# Reshaping a Nanobody Interface with a DUF3037 Protein

The target, a DUF3037 domain-containing protein: MRDVYEYAVIRVVPRVERGELINAGVVLYCQPRDYLCARVELDETRLHALDAHADVDGVRHALGAYELSCTTDAGPLGGEPLGSRFRWLTAPRSTIVQTGPVHAGLTADPGAELERLVARLVRSL

The starting nanobody (VHH): QLQLVESGGGLVQAGGSMRLSCAASRNIDFYMMGWHRQAPGKQRELVAKIGNYVTLYADSVKGRFTISRDNTKNTVYLQMNSLKVEDTAVYYCAAFSRLEYKYYWGQGTQVTVSS

Co-folded model of the target and the binder:
């Protein structure tokens, strides 16, 4: 059975005023499966190609924050609905690390879908 | 499937140090590894988690505890310094799988801090 999921690319915009960006992760929400997870992967060579003076450690920290914000995946802290968390994570922002637009799809396996999206959208090869 | 075995717990005086180890039965590259603890009569709480680029610590242990991993040995460590009586708990190694969307837990190791 396939269920509706939503995802957004996590992207790095080293100079917000120029609007140039690279993809560096995916956050995926599948409400029917109670699934919220992110995977991040920074290509530093591509980042430096856009901005030779980019703060790579700052970018890593911000990307890691997206990943870790999903890490209470079992909901043990009680009360934060995953959908609300996803909406907060994907809210439009003008920060160096931000998400792109939310997209929808169908999947039978959101964990495998997250890996497939990272491979397709984030990795150069 | 994934098995986690903690070691290194025991009795220590307040102000002392202790290092916990967690040996995994499989390659830990694809898991988000962490340590949780449960004191008597309390709920299990996160102590530390090691992600791809950052680590997360509970406020109560920041500056005193350090999580690390050795992927060649499939082992995660928790270095605990400046121990307090409040740190007394059973400490559990945890592995979260993004693919399976589930936690794997170790059996726990007792840490007792005496004043």
């Amino acid at each position: 059975m396939r269920d509706v999921y939503e995802y957004a690319v996590i992207r790095v915009v080293p100079r917000v005023e120029r609007g140039e960006l690279i993809n560096a992760g995916v956050v995926l929400y599948c409400q029917p499966r109670d699934y919220l997870c992110a995977r991040v992967e920074l290509d530093e060579t591509r980042l430096h190609a856009l901005d030779a003076h980019a703060d790579v450690d700052g970018v890593r920290h911000a990307l890691g924050a997206y990943e870790l914000s999903c890490t209470t995946d079992a909901g043990p802290l009680g009360g934060e609905p995953l959908g609300s968390r996803f909406r907060w994570l994907t809210a439009p922002r003008s920060t160096i690390v931000q998400t792109g637009p939310v997209h929808a799809g169908l999947t039978a396996d959101p964990g495998a879908e997250l890996e497939r999206l990272v491979a397709r959208l984030v990795r150069s090869l | 499937q994934l098995q986690l075995v903690e070691s290194g717990g025991g009795l220590v005086q307040a102000g002392g140090s202790m290092r916990l180890s967690c040996a995994a039965s499989r390659n830990i590259d694809f898991y988000m590894m962490g340590w949780h603890r449960q004191a008597p009569g309390k709920q299990r709480e996160l102590v530390a988690k090691i992600g791809n680029y950052v680590t997360l610590y509970a406020d109560s242990v920041k500056g005193r505890f350090t999580i690390s991993r050795d992927n060649t040995k499939n082992t995660v460590y928790l270095q605990m310094n400046s121990l307090k009586v409040e740190d007394t708990a059973v400490y559990y190694c945890a592995a979260f799988s993004r693919l399976e969307y589930k936690y794997y837990w170790g059996q726990g190791t007792q840490v007792t801090v005496s004043s």

The site spanned a target strand from Asp34 to Glu41, a helix from Arg60 to Leu68, nearby loops and a second helix around Ala112. The nanobody's CDR2 lay against the first helix, while CDR3 followed the strand and reached the second. Residues are numbered sequentially along each chain, not by an antibody scheme.

All structures and outcomes here were predicted by a model, and none was measured. Each trial was compared with the best design so far, called the reference.

## CDR3 and the target strand

Trial 1 made Phe96Lys in CDR3, and the variant was predicted to lose much of its affinity. Phe96 had only grazed target Cys37, yet the lysine variant could not be placed reliably. So slight a contact did not explain the loss; the ring may have supported the nanobody's own loop.

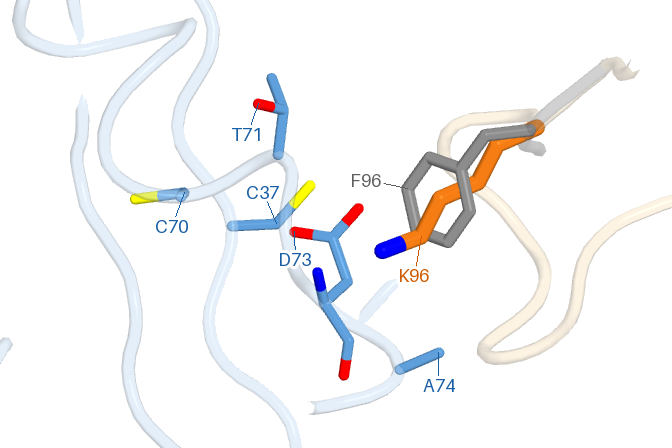
Phe96Lys overlaid on the reference pose near target Cys37 and Thr71, with the old side chain gray, the new one orange and target residues blue. Here and below, any dashes link polar atoms that lie close in one sampled model; the text follows the consensus of the predictions, so the two can differ.

Under Tyr101Phe, in trial 2, predicted affinity went down sharply. Tyr101 had rested against target Asp34 and Tyr35 and hydrogen-bonded to the backbone of Asp34 and Leu36. Removing just its hydroxyl left the binding mode uncertain, suggesting that those bonds helped anchor CDR3.

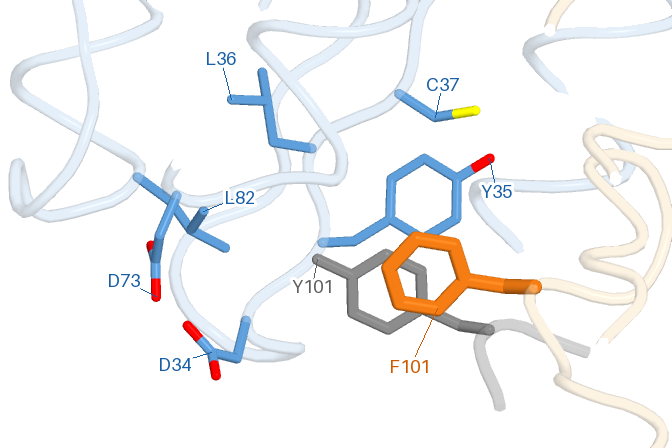
Tyr101Phe beside target Asp34, Tyr35 and Leu36.

Predicted affinity for Tyr101Val, in trial 3, also fell steeply. Valine offered neither ring nor hydroxyl, and no dependable complex emerged.

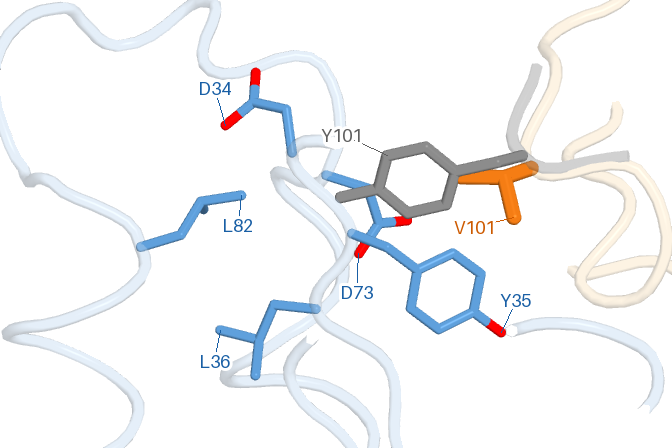
Tyr101Val overlaid near target Asp34, Tyr35 and Leu36.

## CDR2 and the helix beside the strand

In trial 4, the combination of Asn52Arg, Tyr53Glu, Phe96Arg and Tyr101Arg was highly detrimental to predicted binding. Asn52 and Tyr53 had hydrogen-bonded to the target backbone at Val40 and Leu42, respectively, with the ring against Val40, Arg60 and Leu63. The variant had no reliable placement, and no one of its four new charges could be singled out.

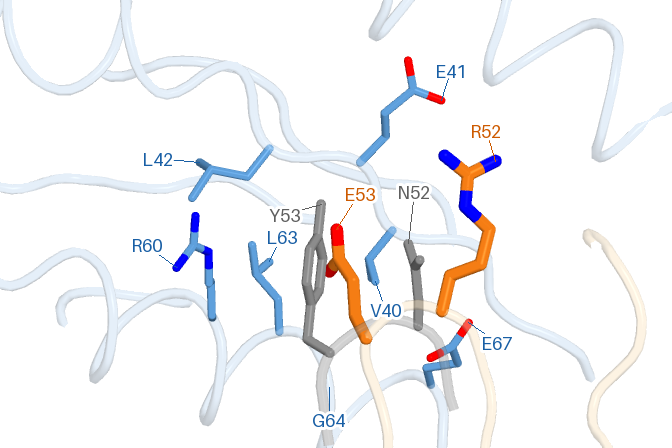
Tyr53Glu and Asn52Arg overlaid near target Val40, Leu42 and Arg60.

Trial 5 combined Met32Leu, Gly51Glu, Val54Gln and Arg98Tyr, which seemed to hurt modelled binding badly. Met32 and Val54 had both touched target Leu68, and Arg98 had formed a salt bridge with target Glu67. The new geometry was unresolved, but a glutamate at binder position 51 may have crowded or repelled Glu67.

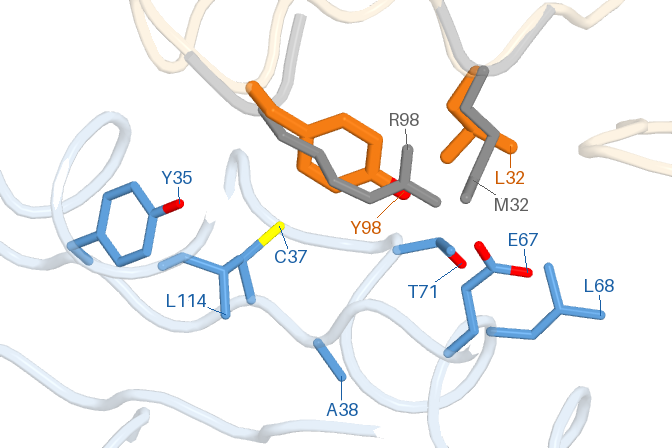
Arg98Tyr and Met32Leu overlaid near target Cys37, Glu67 and Leu68.

The Val54Leu variant of trial 6 was predicted to gain affinity. Leucine kept valine's contacts with target His61, Gly64 and Leu68 and also reached Ala65. Glycine and alanine leave room on a helix face, which the longer side chain probably filled better. Although binder Tyr101 lost its bond to target Asp34, this variant became the reference.

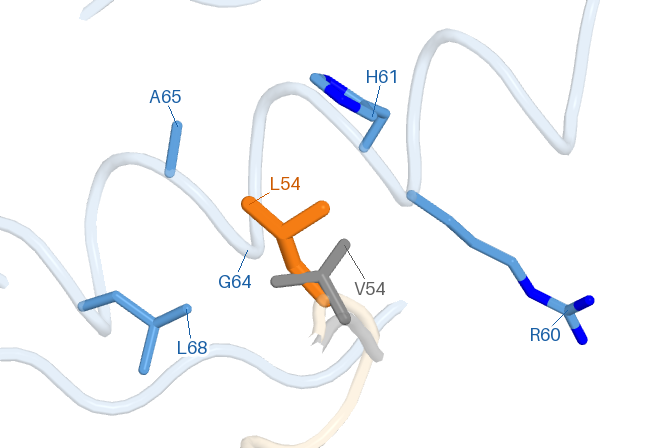
Val54Leu beside target His61, Gly64, Ala65 and Leu68.

Under Asn52Asp, Tyr53Phe, Phe96Thr and Arg98Tyr, in trial 7, computed affinity dropped greatly. The set removed the Tyr53 hydroxyl and Arg98 charge and put an acid near target Glu67. Any of these might have explained why no convincing complex formed.

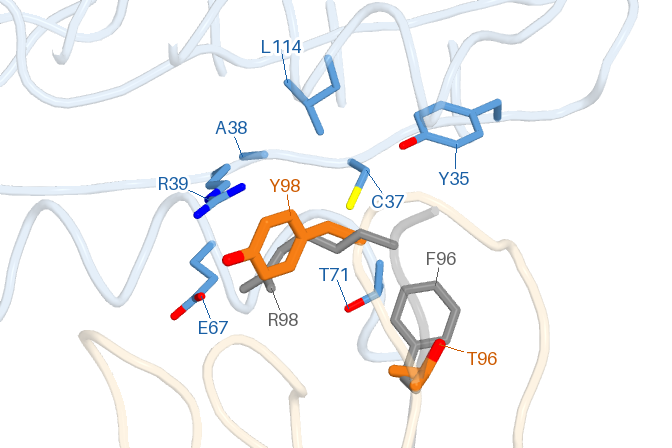
Arg98Tyr and Phe96Thr overlaid near target Cys37, Glu67 and Thr71.

Predicted affinity for Asn52Lys with Thr55Ala, in trial 8, went up. Lys52 lay against target Val40 instead of hydrogen-bonding to it, and kept its own backbone bond to target Glu67. Ala55, like the threonine, only brushed target Leu68. Elsewhere, binder Phe96 settled against target Cys37, and Tyr101 regained its bond to target Asp34. The two substitutions were not tested separately, and both were carried forward.

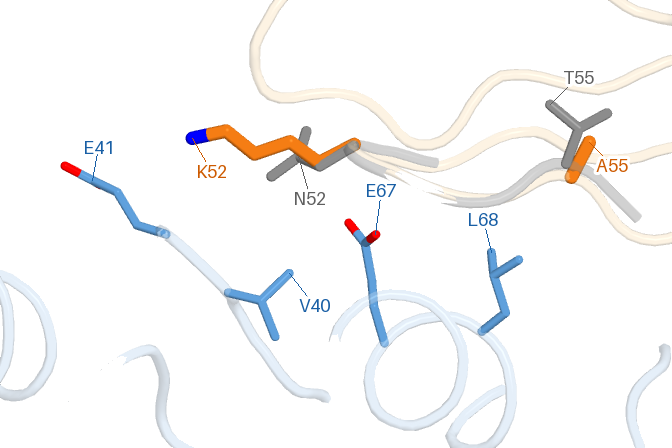
Asn52Lys and Thr55Ala beside target Val40, Glu67 and Leu68.

In trial 9, Lys49Arg, Tyr53Trp, Leu54Ile and Leu56Val together were strongly detrimental to predicted binding. Lys49 had bonded to the backbone of target Leu68 and paired with Asp73, while the other three residues lined the helix. The variant could not be positioned with confidence; a bulkier ring or altered branching may have spoiled the fit.

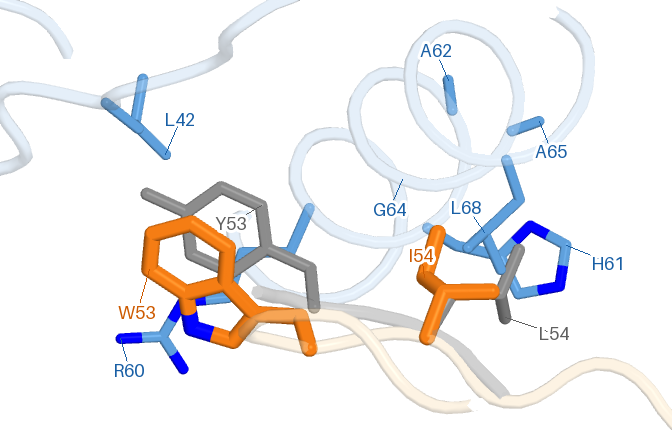
Tyr53Trp and Leu54Ile overlaid near target Arg60, His61 and Gly64.

## The strand and the second helix

Trial 10 paired Phe96Tyr with Tyr101Ser, which seemed to hurt modelled binding. Tyr96 lost the contact with target Cys37. Ser101 still touched target Tyr35 but was apparently too short to bond to the strand's backbone.

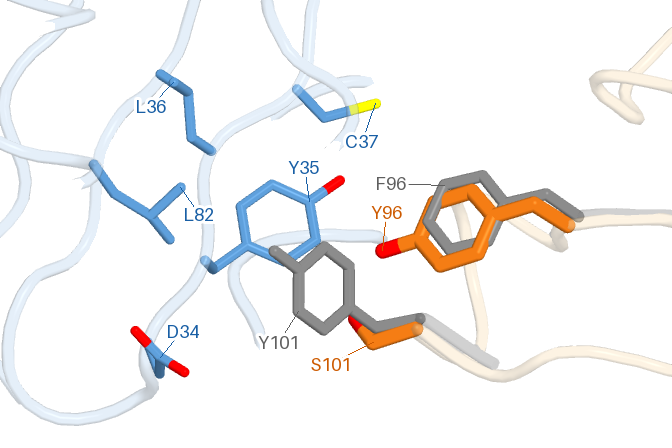
Tyr101Ser and Phe96Tyr beside target Asp34, Tyr35 and Cys37.

The trial 11 variant, with Lys49Gln, Leu54Arg, Leu56Val and Tyr101Ala, was expected to lose a great deal of affinity. It gave up the salt bridge to target Asp73, the leucine on the helix and the tyrosine on the strand all at once, and had no trustworthy placement.

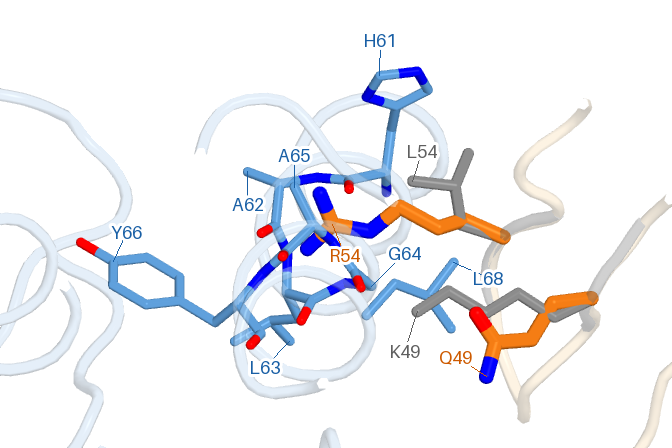
Leu54Arg and Lys49Gln overlaid near target His61, Ala65 and Leu68.

Under Met32Ile, Leu56Val, Leu99Arg and Tyr101His, in trial 12, predicted affinity rose. Leu99 had simply touched target Gly111 and Ala112, whereas Arg99 formed salt bridges with target Asp109 and Glu115, a plausible source of the gain. His101, a ring that can donate a hydrogen bond, kept the bond to target Asp34 and the contact with Tyr35. Ile32 and Val56 both stayed against target Leu68. All four substitutions entered the reference.

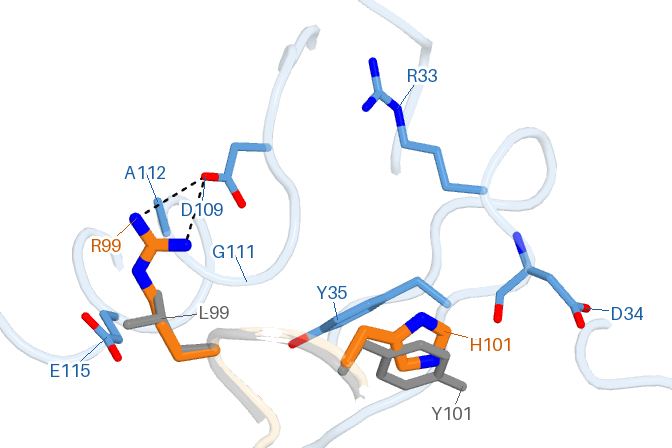
Tyr101His and Leu99Arg beside target Asp34, Tyr35, Asp109 and Glu115.

Predicted affinity for Asp29Glu, Phe30Gly, Arg98Ile and Glu100Tyr, combined in trial 13, stayed about the same. Binder positions 29 and 100 made little or no contact, and Gly30 lost the phenylalanine's contact with target Arg39. Ile98 gave up the links to target Glu67 and Ala38 but kept its backbone bond to Tyr35 and its packing against Cys37 and Arg39. The salt bridge thus seemed dispensable here, although new contacts from binder Ile32 and Lys52 may have compensated. The reference was unchanged.

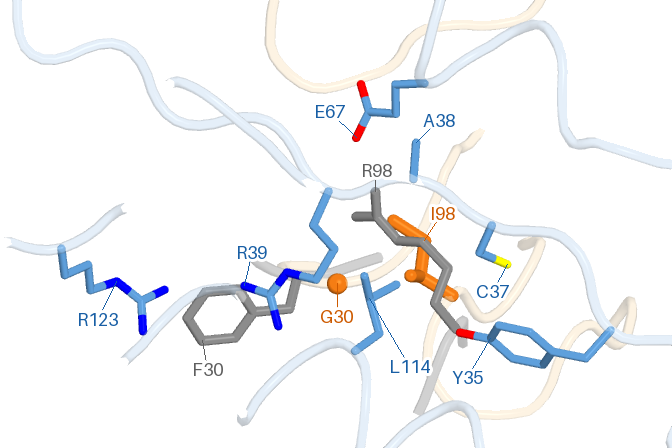
Arg98Ile and Phe30Gly beside target Cys37, Arg39 and Glu67.

In trial 14, Ile50Tyr with Arg99Gln was severely detrimental to predicted binding. Gln99 touched target Gly111 but lost both salt bridges, supporting the inference that positive charge mattered there. Binder position 50 went from grazing target Leu68 to no stable contact, though an indirect effect of the tyrosine remained possible.

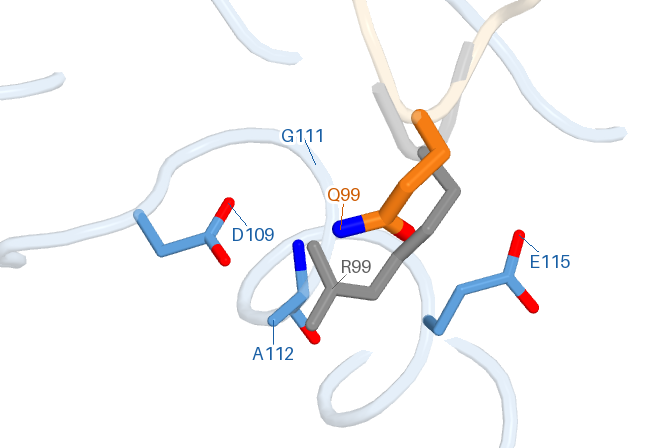
Arg99Gln beside target Asp109, Gly111 and Glu115.

## Across both helices

Trial 15 combined Gly51Phe, Tyr53Trp, Leu54Ile and Arg99Leu, which seemed to weaken modelled binding greatly. Gly51 had sat close to target Glu67 and Leu68, perhaps leaving no room for a ring, and leucine could not replace the Arg99 salt bridges. No reliable structure was available to check either explanation.

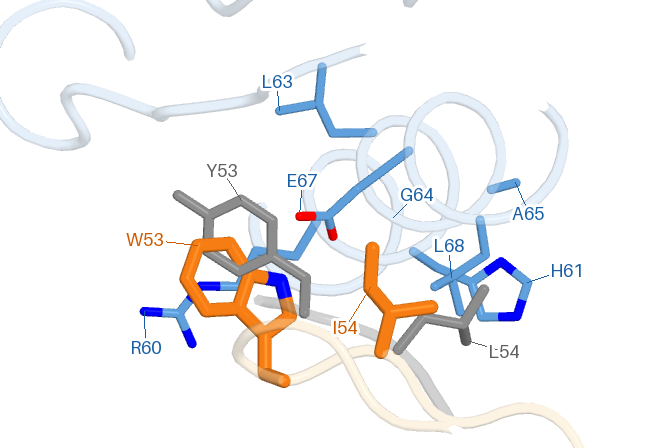
Tyr53Trp and Leu54Ile overlaid near target Arg60, Leu63 and Leu68.

The trial 16 variant, with Gly51Phe, Tyr53Val, Ala55Asp and Arg99Gly, was also predicted to lose much of its affinity. Valine could not reproduce the Tyr53 bond to target Leu42, and glycine offered the target's acidic pair no partner. Again, the binding mode was uncertain.

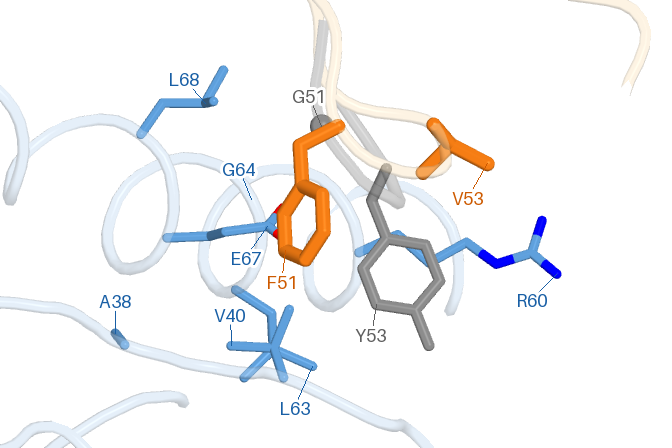
Tyr53Val and Gly51Phe overlaid near target Val40, Leu63 and Glu67.

Under Phe30Met, Ile32Phe, Arg99Trp and His101Tyr, in trial 17, computed affinity went down steeply. Met30 still met target Arg39, Phe32 reached target Glu67, Leu68 and Thr71, and Tyr101 bonded to target Leu36. Trp99 covered target Gly111, Ala112 and Glu115 without salt bridges, while binder Lys49 lost a hydrogen bond and Phe96 its packing. The added aromatic surface apparently did not repay those losses.

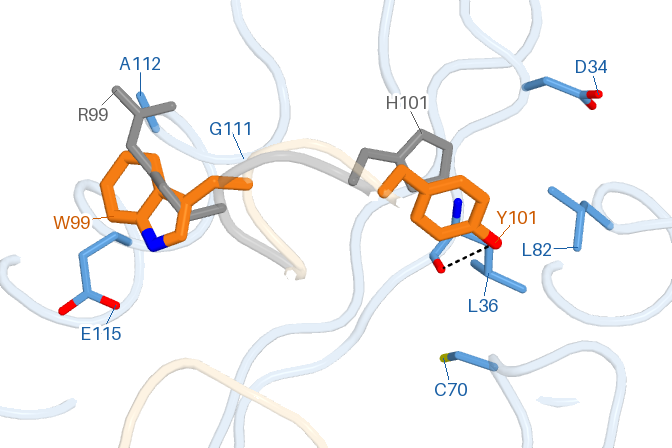
His101Tyr and Arg99Trp beside target Asp34, Leu36, Ala112 and Glu115.

## The whole interface

The best design came from trial 12 and was predicted to bind far better than the start. It carried Met32Ile, Asn52Lys, Val54Leu, Thr55Ala, Leu56Val, Leu99Arg and Tyr101His.

Its sequence: QLQLVESGGGLVQAGGSMRLSCAASRNIDFYIMGWHRQAPGKQRELVAKIGKYLAVYADSVKGRFTISRDNTKNTVYLQMNSLKVEDTAVYYCAAFSRREHKYYWGQGTQVTVSS

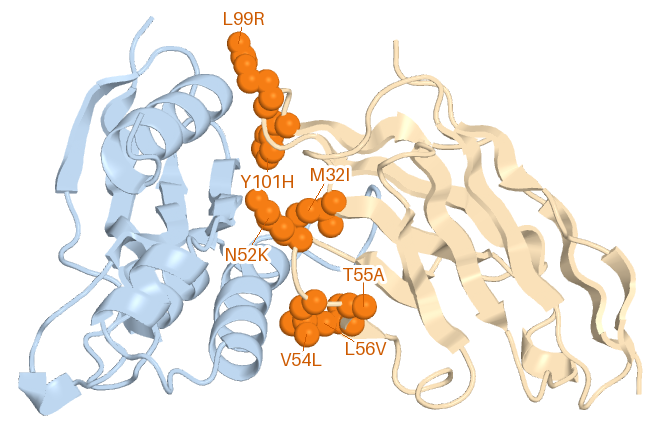
The final complex, with the target pale blue, the binder pale orange and side chains that differ from the start as orange spheres.

On the target's first helix, the predictions favored leucine at binder position 54, the only gain traced to a single substitution, with aliphatic residues at 32 and 56 around target Leu68. The favored design also had Tyr53 and Lys52 against target Val40 and Lys49 paired with target Asp73, although these positions were changed only in combinations.

In CDR3, the predictions favored phenylalanine at 96, a hydrogen-bonding ring such as histidine or tyrosine at 101, and arginine at 99 facing target Asp109 and Glu115. Position 98 accepted isoleucine in one combination. The clearest things to avoid were lysine at 96 and nonpolar side chains at 101. Combined substitutions also argued, less directly, against enlarging Gly51, replacing Tyr53 or removing the charge at 99.